# Substitutions in a minibinder against inorganic diphosphatase

The target was inorganic diphosphatase from a Deltaproteobacteria bacterium.

Target sequence: MRISSHALTDLPAFDEHSSTFYCVIESPRGSQIKFKYIPLLKSFAVSYILPAGSMFPRDFGFIPSTLGRDGDPVDILVFLDAPTFTGCIIPTRIIGAIEAEQTQDGDTFRNDRLIGIAAAAHEYARIESIDDLDPIIVKEIEHFYVSYNEMRGRHFKPLARSGPGRALELITKGMRAFAAKHDEIGPR

Starting binder sequence: MLRKPKNGKLSPQEKRNAFQGFRFLAIMKFEDMYENKDDPEKVKELKEELEKLMDKYVKVTGIPREKFQKEFDRAKQLVEEENKQ

This is the structural model for those sequences.
Amino acid sequence: MRISSHALTDLPAFDEHSSTFYCVIESPRGSQIKFKYIPLLKSFAVSYILPAGSMFPRDFGFIPSTLGRDGDPVDILVFLDAPTFTGCIIPTRIIGAIEAEQTQDGDTFRNDRLIGIAAAAHEYARIESIDDLDPIIVKEIEHFYVSYNEMRGRHFKPLARSGPGRALELITKGMRAFAAKHDEIGPR
Amino acid sequence: MLRKPKNGKLSPQEKRNAFQGFRFLAIMKFEDMYENKDDPEKVKELKEELEKLMDKYVKVTGIPREKFQKEFDRAKQLVEEENKQ
């Protein structure tokens, strides 16, 4: 049996035709399950079951061809008029980031969350920056991750809400880190 | 295959995508220039590539060049601040 070498993490991060970023959704809005993409399996696995009454507030996933400081692709929350599904690819415009730290097992590291608007969204089409969102919406996202991590024995600390310029810089850093790690493997 | 409609004008969201996409690509080019700052011919080549990229965005989108110049300037400033230490 032949196994393809193309995992979703190797998709291009950016589409020059549409001038949008690709996001691969792991856990859609409303999911009580955290799904995680497993590159070796080219499939998604159940990673964690949220506590009763808790659910993902927005579609959550990653930008392919990126590496964050935790060794996983750069994470993103995507605003769209309706929830999607695990494995959905959403062309996305970047509006900002929640910059944060996470402490687990005595180690503290950066664990930022990019914020984007789906290119197909109508409800959020006019939003250009995280600062244009109702502040309550952003606060709910921060609260979700604080609570989610606390239930897992982790401490998630929001540091700042950053606009699209800083968020784009974070993406370029993730892309450079990915390219550096995969330089000797061939096309990405 | 994603592409611009043949006969239509860009929607407001498509215009926002174009501005952000150009800024992103410009950030990448300015970072490349910084990494090659000791090679003036390479920096010149990268500058020419960025100008051609802006020309392409103007031509494909029909948006005035001065709008993309603002994104060019924003990208330059971001990279300069990042590399100041």

All structures, and all effects of substitutions on binding, were computed rather than measured.

## Y57F

With Y57F in place, the binder was predicted to underperform the starting design. Y57, in binder helix 2, had formed a hydrogen bond with S19 in a target loop, whereas phenylalanine only grazed that serine. Because the substitution kept the ring and removed just the hydroxyl, the lost hydrogen bond was the likely cause. The starting design remained the current lead.

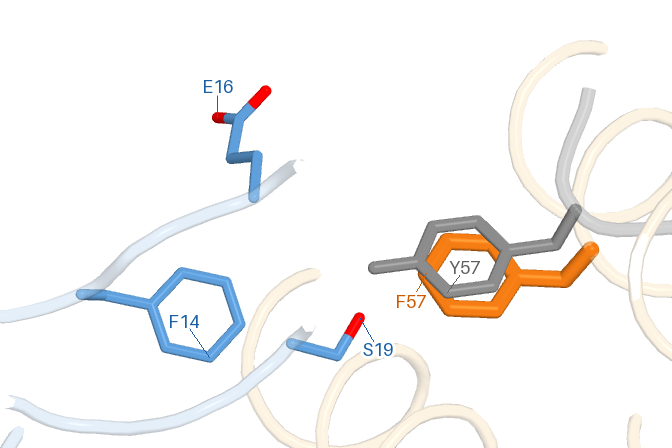
Y57F beside target F14, E16 and S19, with the old side chain in gray, the new one in orange and target residues in blue. Each close-up shows one of several predicted models, with close polar atoms joined by dashes; the text counts only contacts that most of the models share.

## L2Q/D32E

In models of the complex, the L2Q/D32E variant bound less favorably than the current lead and was dropped. In the binder's N-terminal loop, Q2 made a backbone hydrogen bond to target H17, which L2 had only brushed. In helix 1, D32 had formed a salt bridge with target R176, but the longer glutamate found no stable partner despite its identical charge. Binder R16 and Q20 also lost their packing against target R93. Neither substitution could be assigned the decline alone.

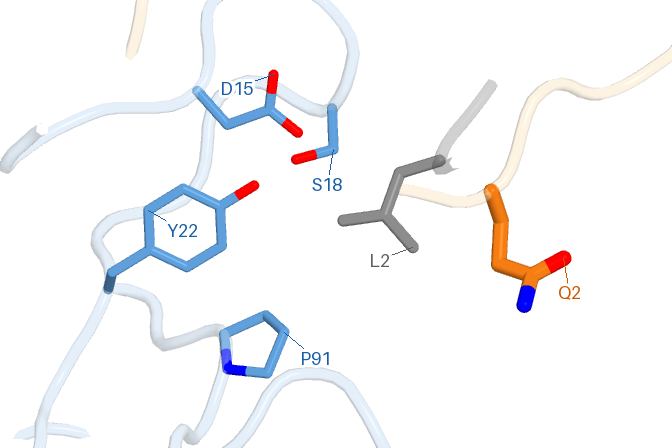
L2Q with target D15, S18, Y22 and P91.

## Q20M/E31I

On this prediction, Q20M/E31I made binding much weaker, and the pair was discarded. Both positions lay in binder helix 1. Q20 had hydrogen-bonded to the backbone of target I94 and packed against target R93, I94 and L168, while E31 had made a hydrogen bond to target T172 and a salt bridge with target R176. Nonpolar replacements would be expected to forfeit those polar bonds, but the variant could not be placed reliably on the target, so its contacts were unknown.

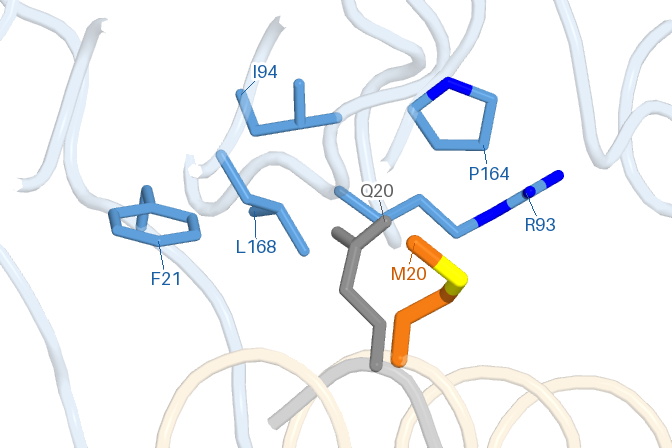
Q20M among target F21, R93, I94, P164 and L168.

## E31Q

For E31Q, the prediction was, in short, worse binding. Glutamine still lay against target R176, but the salt bridge to it and the hydrogen bond to target T172 were both gone. Binder F24 also lost contact with target T172. The cost plausibly came from leaving position 31 without any polar bond to this target helix. The current lead was kept.

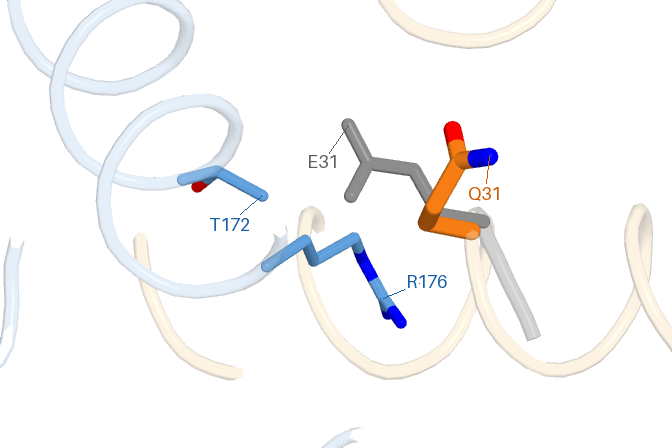
E31Q next to target T172 and R176.

## F24I

The F24I variant was expected to bind far more weakly than the current lead and was rejected. F24, midway along binder helix 1, had rested on a largely hydrophobic patch formed by target F14, F21, L168, T172 and M175. No dependable model of the new complex emerged. Isoleucine, shorter and branched near the backbone, was probably unable to cover the surface spanned by the aromatic ring.

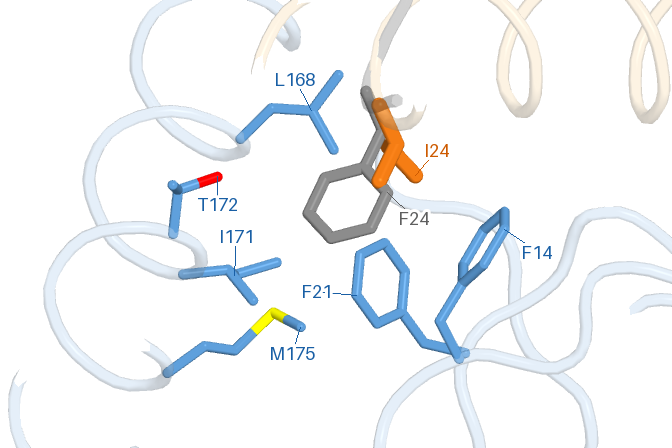
F24I amid target F14, F21, L168, I171, T172 and M175.

## N17K

With N17K in place, the modelled binder fell short of the current lead, so asparagine was retained. N17, in binder helix 1, had packed against target loop residues S19 and T20, and lysine kept only the latter contact. New packing of binder Q20 against target F21 and binder L25 against target E16 did not compensate. A compact, neutral side chain may have suited this loop better than a long, charged one.

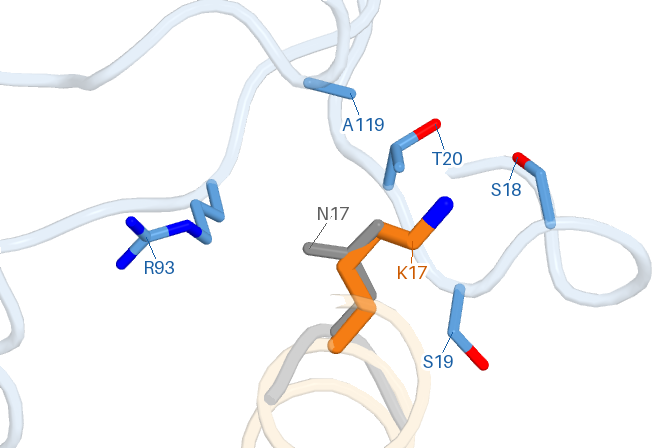
N17K near target S18, S19, T20, R93 and A119.

## A18V/G21P

In simulations, the A18V/G21P variant bound far less favorably than the current lead and was set aside. Binder A18 had only skimmed target S19, and binder G21 target F14 and S19, so little direct contact was at stake. Proline lacks the backbone amide hydrogen that a helix relies on, and it may have distorted binder helix 1. This remained an inference, since the variant's placement was uncertain and valine was not tested alone.

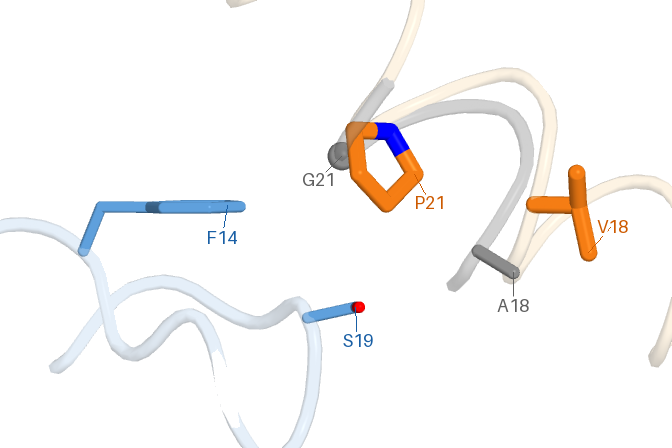
G21P and A18V opposite target F14 and S19.

## F24M

By this prediction, F24M weakened binding. Methionine still reached target F14, F21 and T172 but no longer packed against target L168 or M175. The contact of binder L25 with target F14 and the hydrogen bond from binder Y57 to target S19 also disappeared. Together with F24I, this suggested that hydrophobicity alone was insufficient and that the patch favored a broad, rigid ring. The current lead kept F24.

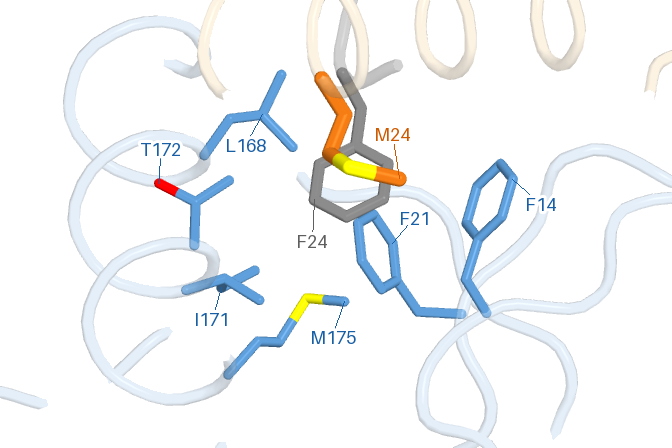
F24M surrounded by target F14, F21, L168, I171, T172 and M175.

## L25H

The computed verdict on L25H was likely better binding. In binder helix 1, L25 had packed against target F14, whereas histidine hydrogen-bonded to target E16 in the same loop. A side chain able to donate a hydrogen bond plausibly suited this acidic neighbor better than leucine did.

Nearby, binder Q20 gained a hydrogen bond to the backbone of target S19, and binder M28 gained packing against target R176. Losses included the salt bridge between binder R16 and target E128. The L25H variant became the current lead, and the next substitutions were made on it.

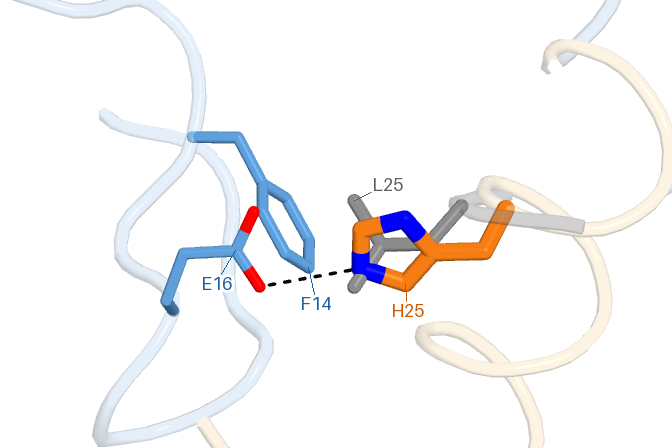
L25H beside target F14 and E16.

## R3K/E31Q

For the R3K/E31Q variant, binding was expected to be on par with the current lead's, and the pair was not adopted. In the binder's N-terminal loop, lysine lay against target H17 as arginine had. Q31 gave up the salt bridge to target R176 but hydrogen-bonded to both target T172 and R176, and it removed a negative charge close to target E169. Those hydrogen bonds, absent in the earlier E31Q variant, may explain why glutamine was tolerated here.

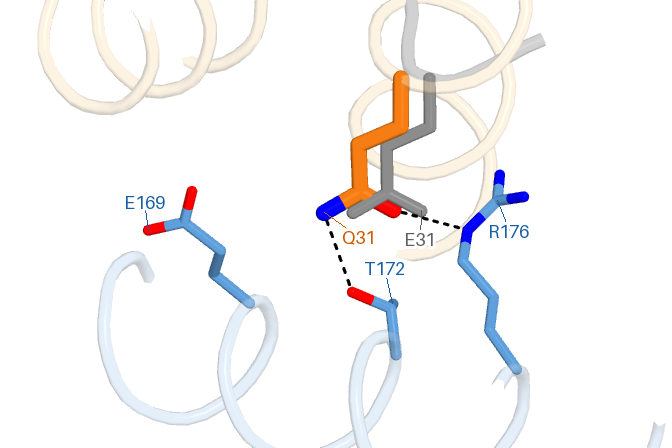
E31Q with target E169, T172 and R176.

## R23L/D32E

With R23L/D32E in place, the binder was predicted to match the current lead, which was kept. In binder helix 1, R23 had contacted target P164 and L168, and leucine preserved the nonpolar contact with L168. D32E again removed a salt bridge to target R176, and binder M28 also lost its hold on that arginine. Meanwhile, binder R16 regained its salt bridge with target E128, possibly offsetting the losses.

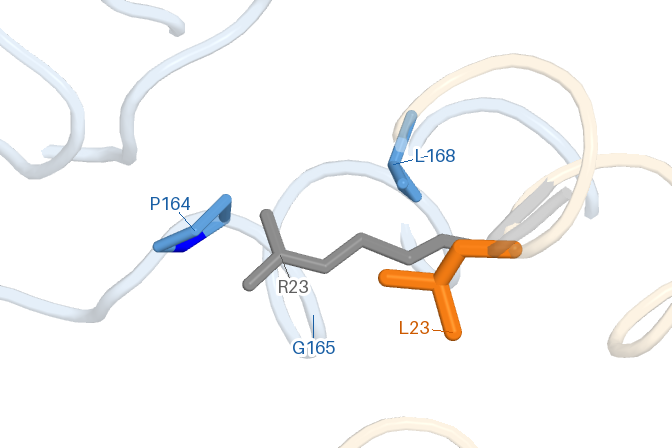
R23L near target P164, G165 and L168.

## E35Q

In the modelled complex, the E35Q variant bound as favorably as the current lead. E35, in binder helix 1, had formed a salt bridge with target R176 in the starting design but hardly reached it in the current lead. Glutamine made no persistent target contact. The charge at this position therefore seemed dispensable, although removing it brought no gain and the substitution was not kept.

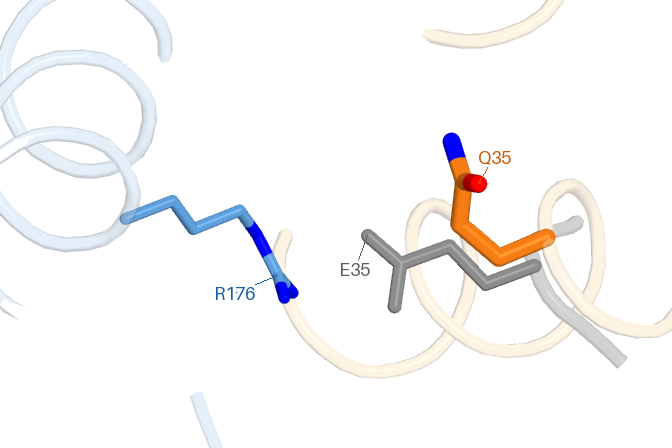
E35Q and target R176.

## L2N/R3Y

On this prediction, L2N/R3Y left binding essentially unchanged, and the current lead stood. In the binder's N-terminal loop, asparagine lost the marginal contacts of L2 with target E16 and S19. Tyrosine replaced the packing of R3 against target H17 with glancing contacts to target E16, H17 and S19. Tolerance of such different chemistry suggested that these two side chains contributed little.

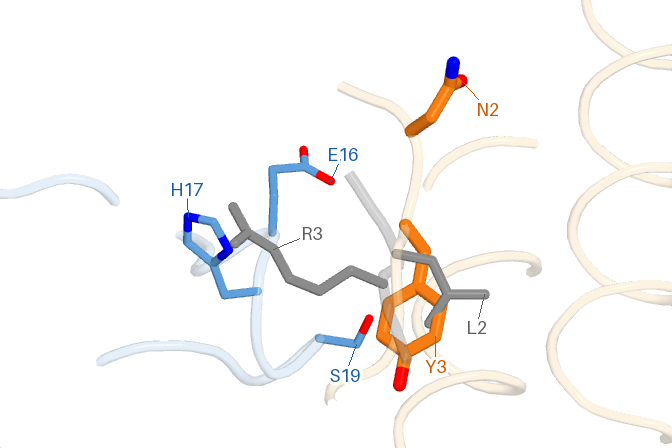
R3Y and L2N near target E16, H17 and S19, with the old binder superimposed on the new pose.

## L2F/M28R

The prediction for L2F/M28R was, in brief, likely no change in binding. F2 engaged the target loop more closely than leucine had, packing against target S18 and forming a backbone-to-backbone hydrogen bond with target E16. In binder helix 1, R28 kept methionine's contact with target T172 but lost the packing and backbone hydrogen bond to target R176, perhaps because the two arginines repelled each other. Gains and losses may have cancelled, and neither substitution was carried forward.

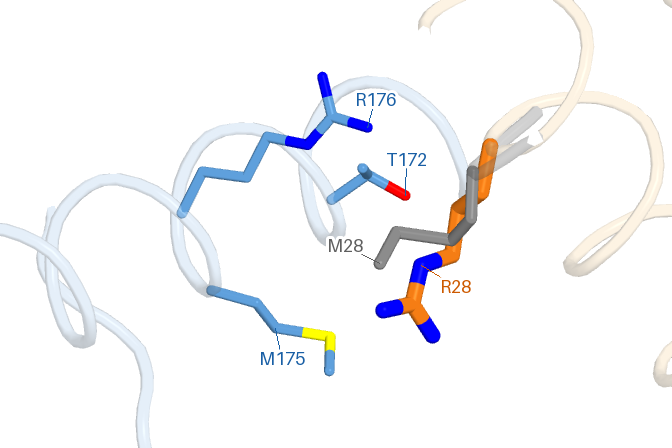
M28R beside target T172, M175 and R176.

## I27L

The I27L variant was expected to bind about as well as the current lead, which remained unchanged. I27, in binder helix 1, had packed against L168, E169 and T172 on the target helix. Leucine kept the first two contacts, while binder E31 lost its hydrogen bond to target T172. The site appeared to accept either branching pattern in an aliphatic side chain of this size.

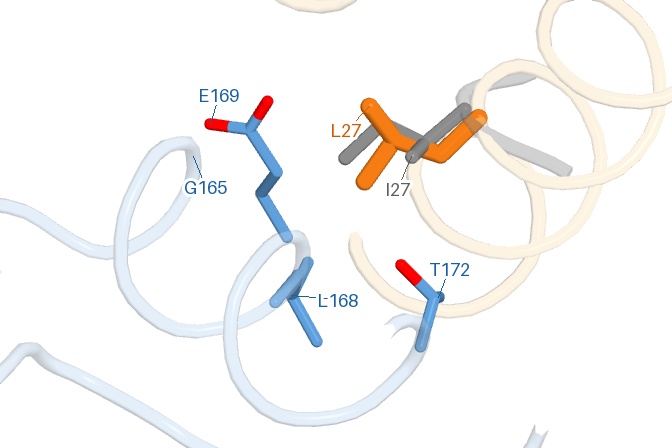
I27L facing target G165, L168, E169 and T172.

## R3K/E82L

With R3K/E82L in place, the binder was predicted to trail the current lead, and the pair was dropped. E82, in binder helix 3, had formed salt bridges with target R166 and K173 while lying near the like charge of target E169. Leucine packed against that glutamate but could pair with none of these charges, and K3 made only faint contact with target H17. Since R3K had been tolerated alongside E31Q, leucine was the likelier cause, though it was not tested alone.

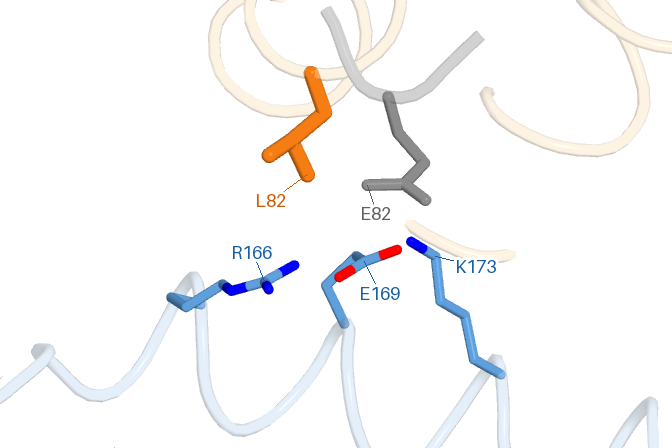
E82L among target R166, E169 and K173.

## N17E/Q20V

In simulations with the target, the N17E/Q20V variant bound far less favorably than the current lead and was rejected. Binder Q20 had hydrogen-bonded to the backbones of target S19 and I94 and packed against target F21 and R93. Valine, short and nonpolar, merely rested against target S19. E17 exchanged asparagine's packing against target S19 and T20 for contact with target S18 and a backbone hydrogen bond to target S19. Binder Q13 and R16 also lost their contacts with target A125. Removing the glutamine's hydrogen bonds may have loosened this end of helix 1, but the two substitutions could not be separated.

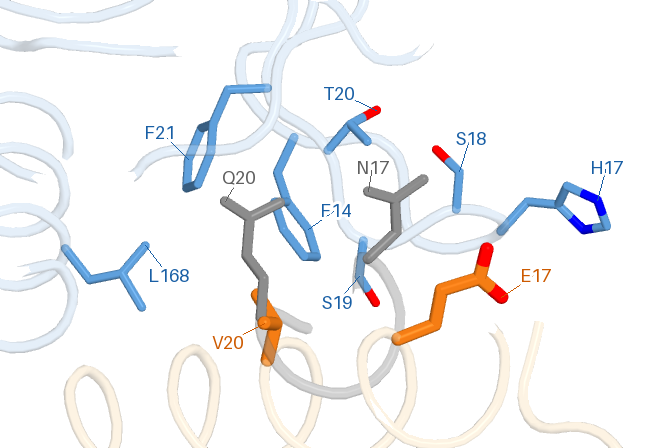
Q20V and N17E with target F14, H17, S18, S19, T20, F21 and L168.

## A18F/E82R

By this prediction, A18F/E82R strengthened binding. In binder helix 1, phenylalanine packed against target S19, which alanine had scarcely reached. In helix 3, R82 gave up the salt bridges to target R166 and K173 but packed against target E169 and formed a salt bridge with it, turning a likely repulsion into an attraction. Binder R16 also recovered its salt bridge with target E128, and binder Q20 its packing against target I94. Either substitution, or both, could have produced the gain, and the variant became the current lead.

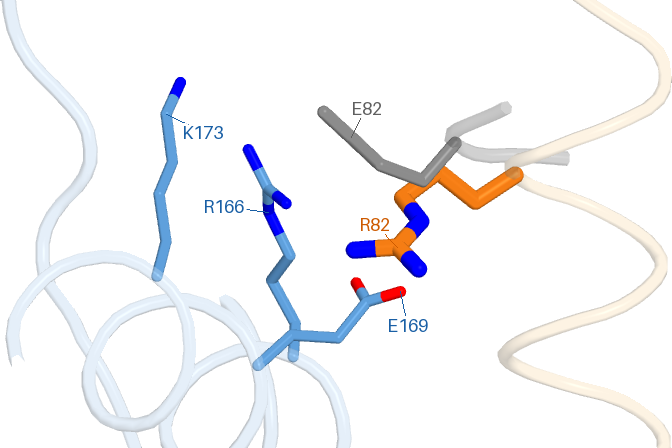
E82R among target R166, E169 and K173.

## A18F/L25H/E82R

The best design overall combined A18F, L25H and E82R. It was predicted to bind far better than the starting design, and its interface was modelled with confidence.

Final binder sequence: MLRKPKNGKLSPQEKRNFFQGFRFHAIMKFEDMYENKDDPEKVKELKEELEKLMDKYVKVTGIPREKFQKEFDRAKQLVEERNKQ

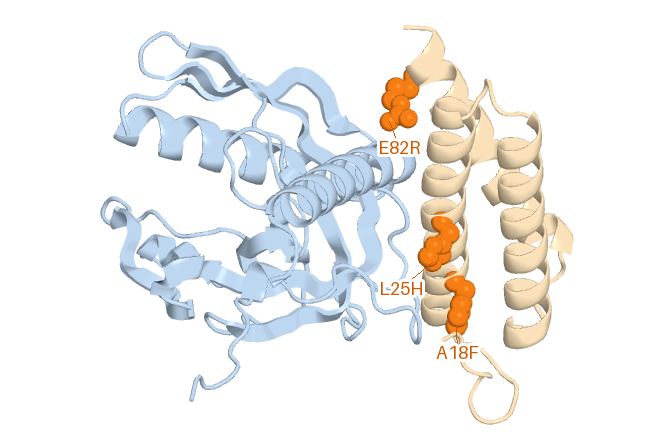
The final complex, with the target in pale blue, the binder in pale orange and the A18F, L25H and E82R side chains as orange spheres.

## What the predictions favored

Binder helix 1 carried most of the interface. The predictions favored an aromatic ring at position 24, over target F14, F21, T172 and M175, and glutamine at position 20, reaching the backbone of target I94. Along the target loop from E16 to T20, they favored asparagine at binder position 17 and hydrogen-bonding side chains at 25 and 57, namely histidine and tyrosine. Position 31 fared best with polar bonds to target T172 and R176, which glutamine supplied in only one of two settings. Phenylalanine at 18 and arginine at 82, the latter facing target E169, were favored as a pair.

Binder positions 2, 3, 23, 27, 28 and 35 accepted some substitutions without predicted benefit. The models disfavored non-aromatic replacements for F24, lysine at 17 and loss of the Y57 hydroxyl. On the weaker evidence of paired substitutions, they also argued against nonpolar residues at 20, 31 or 82 and against proline within helix 1.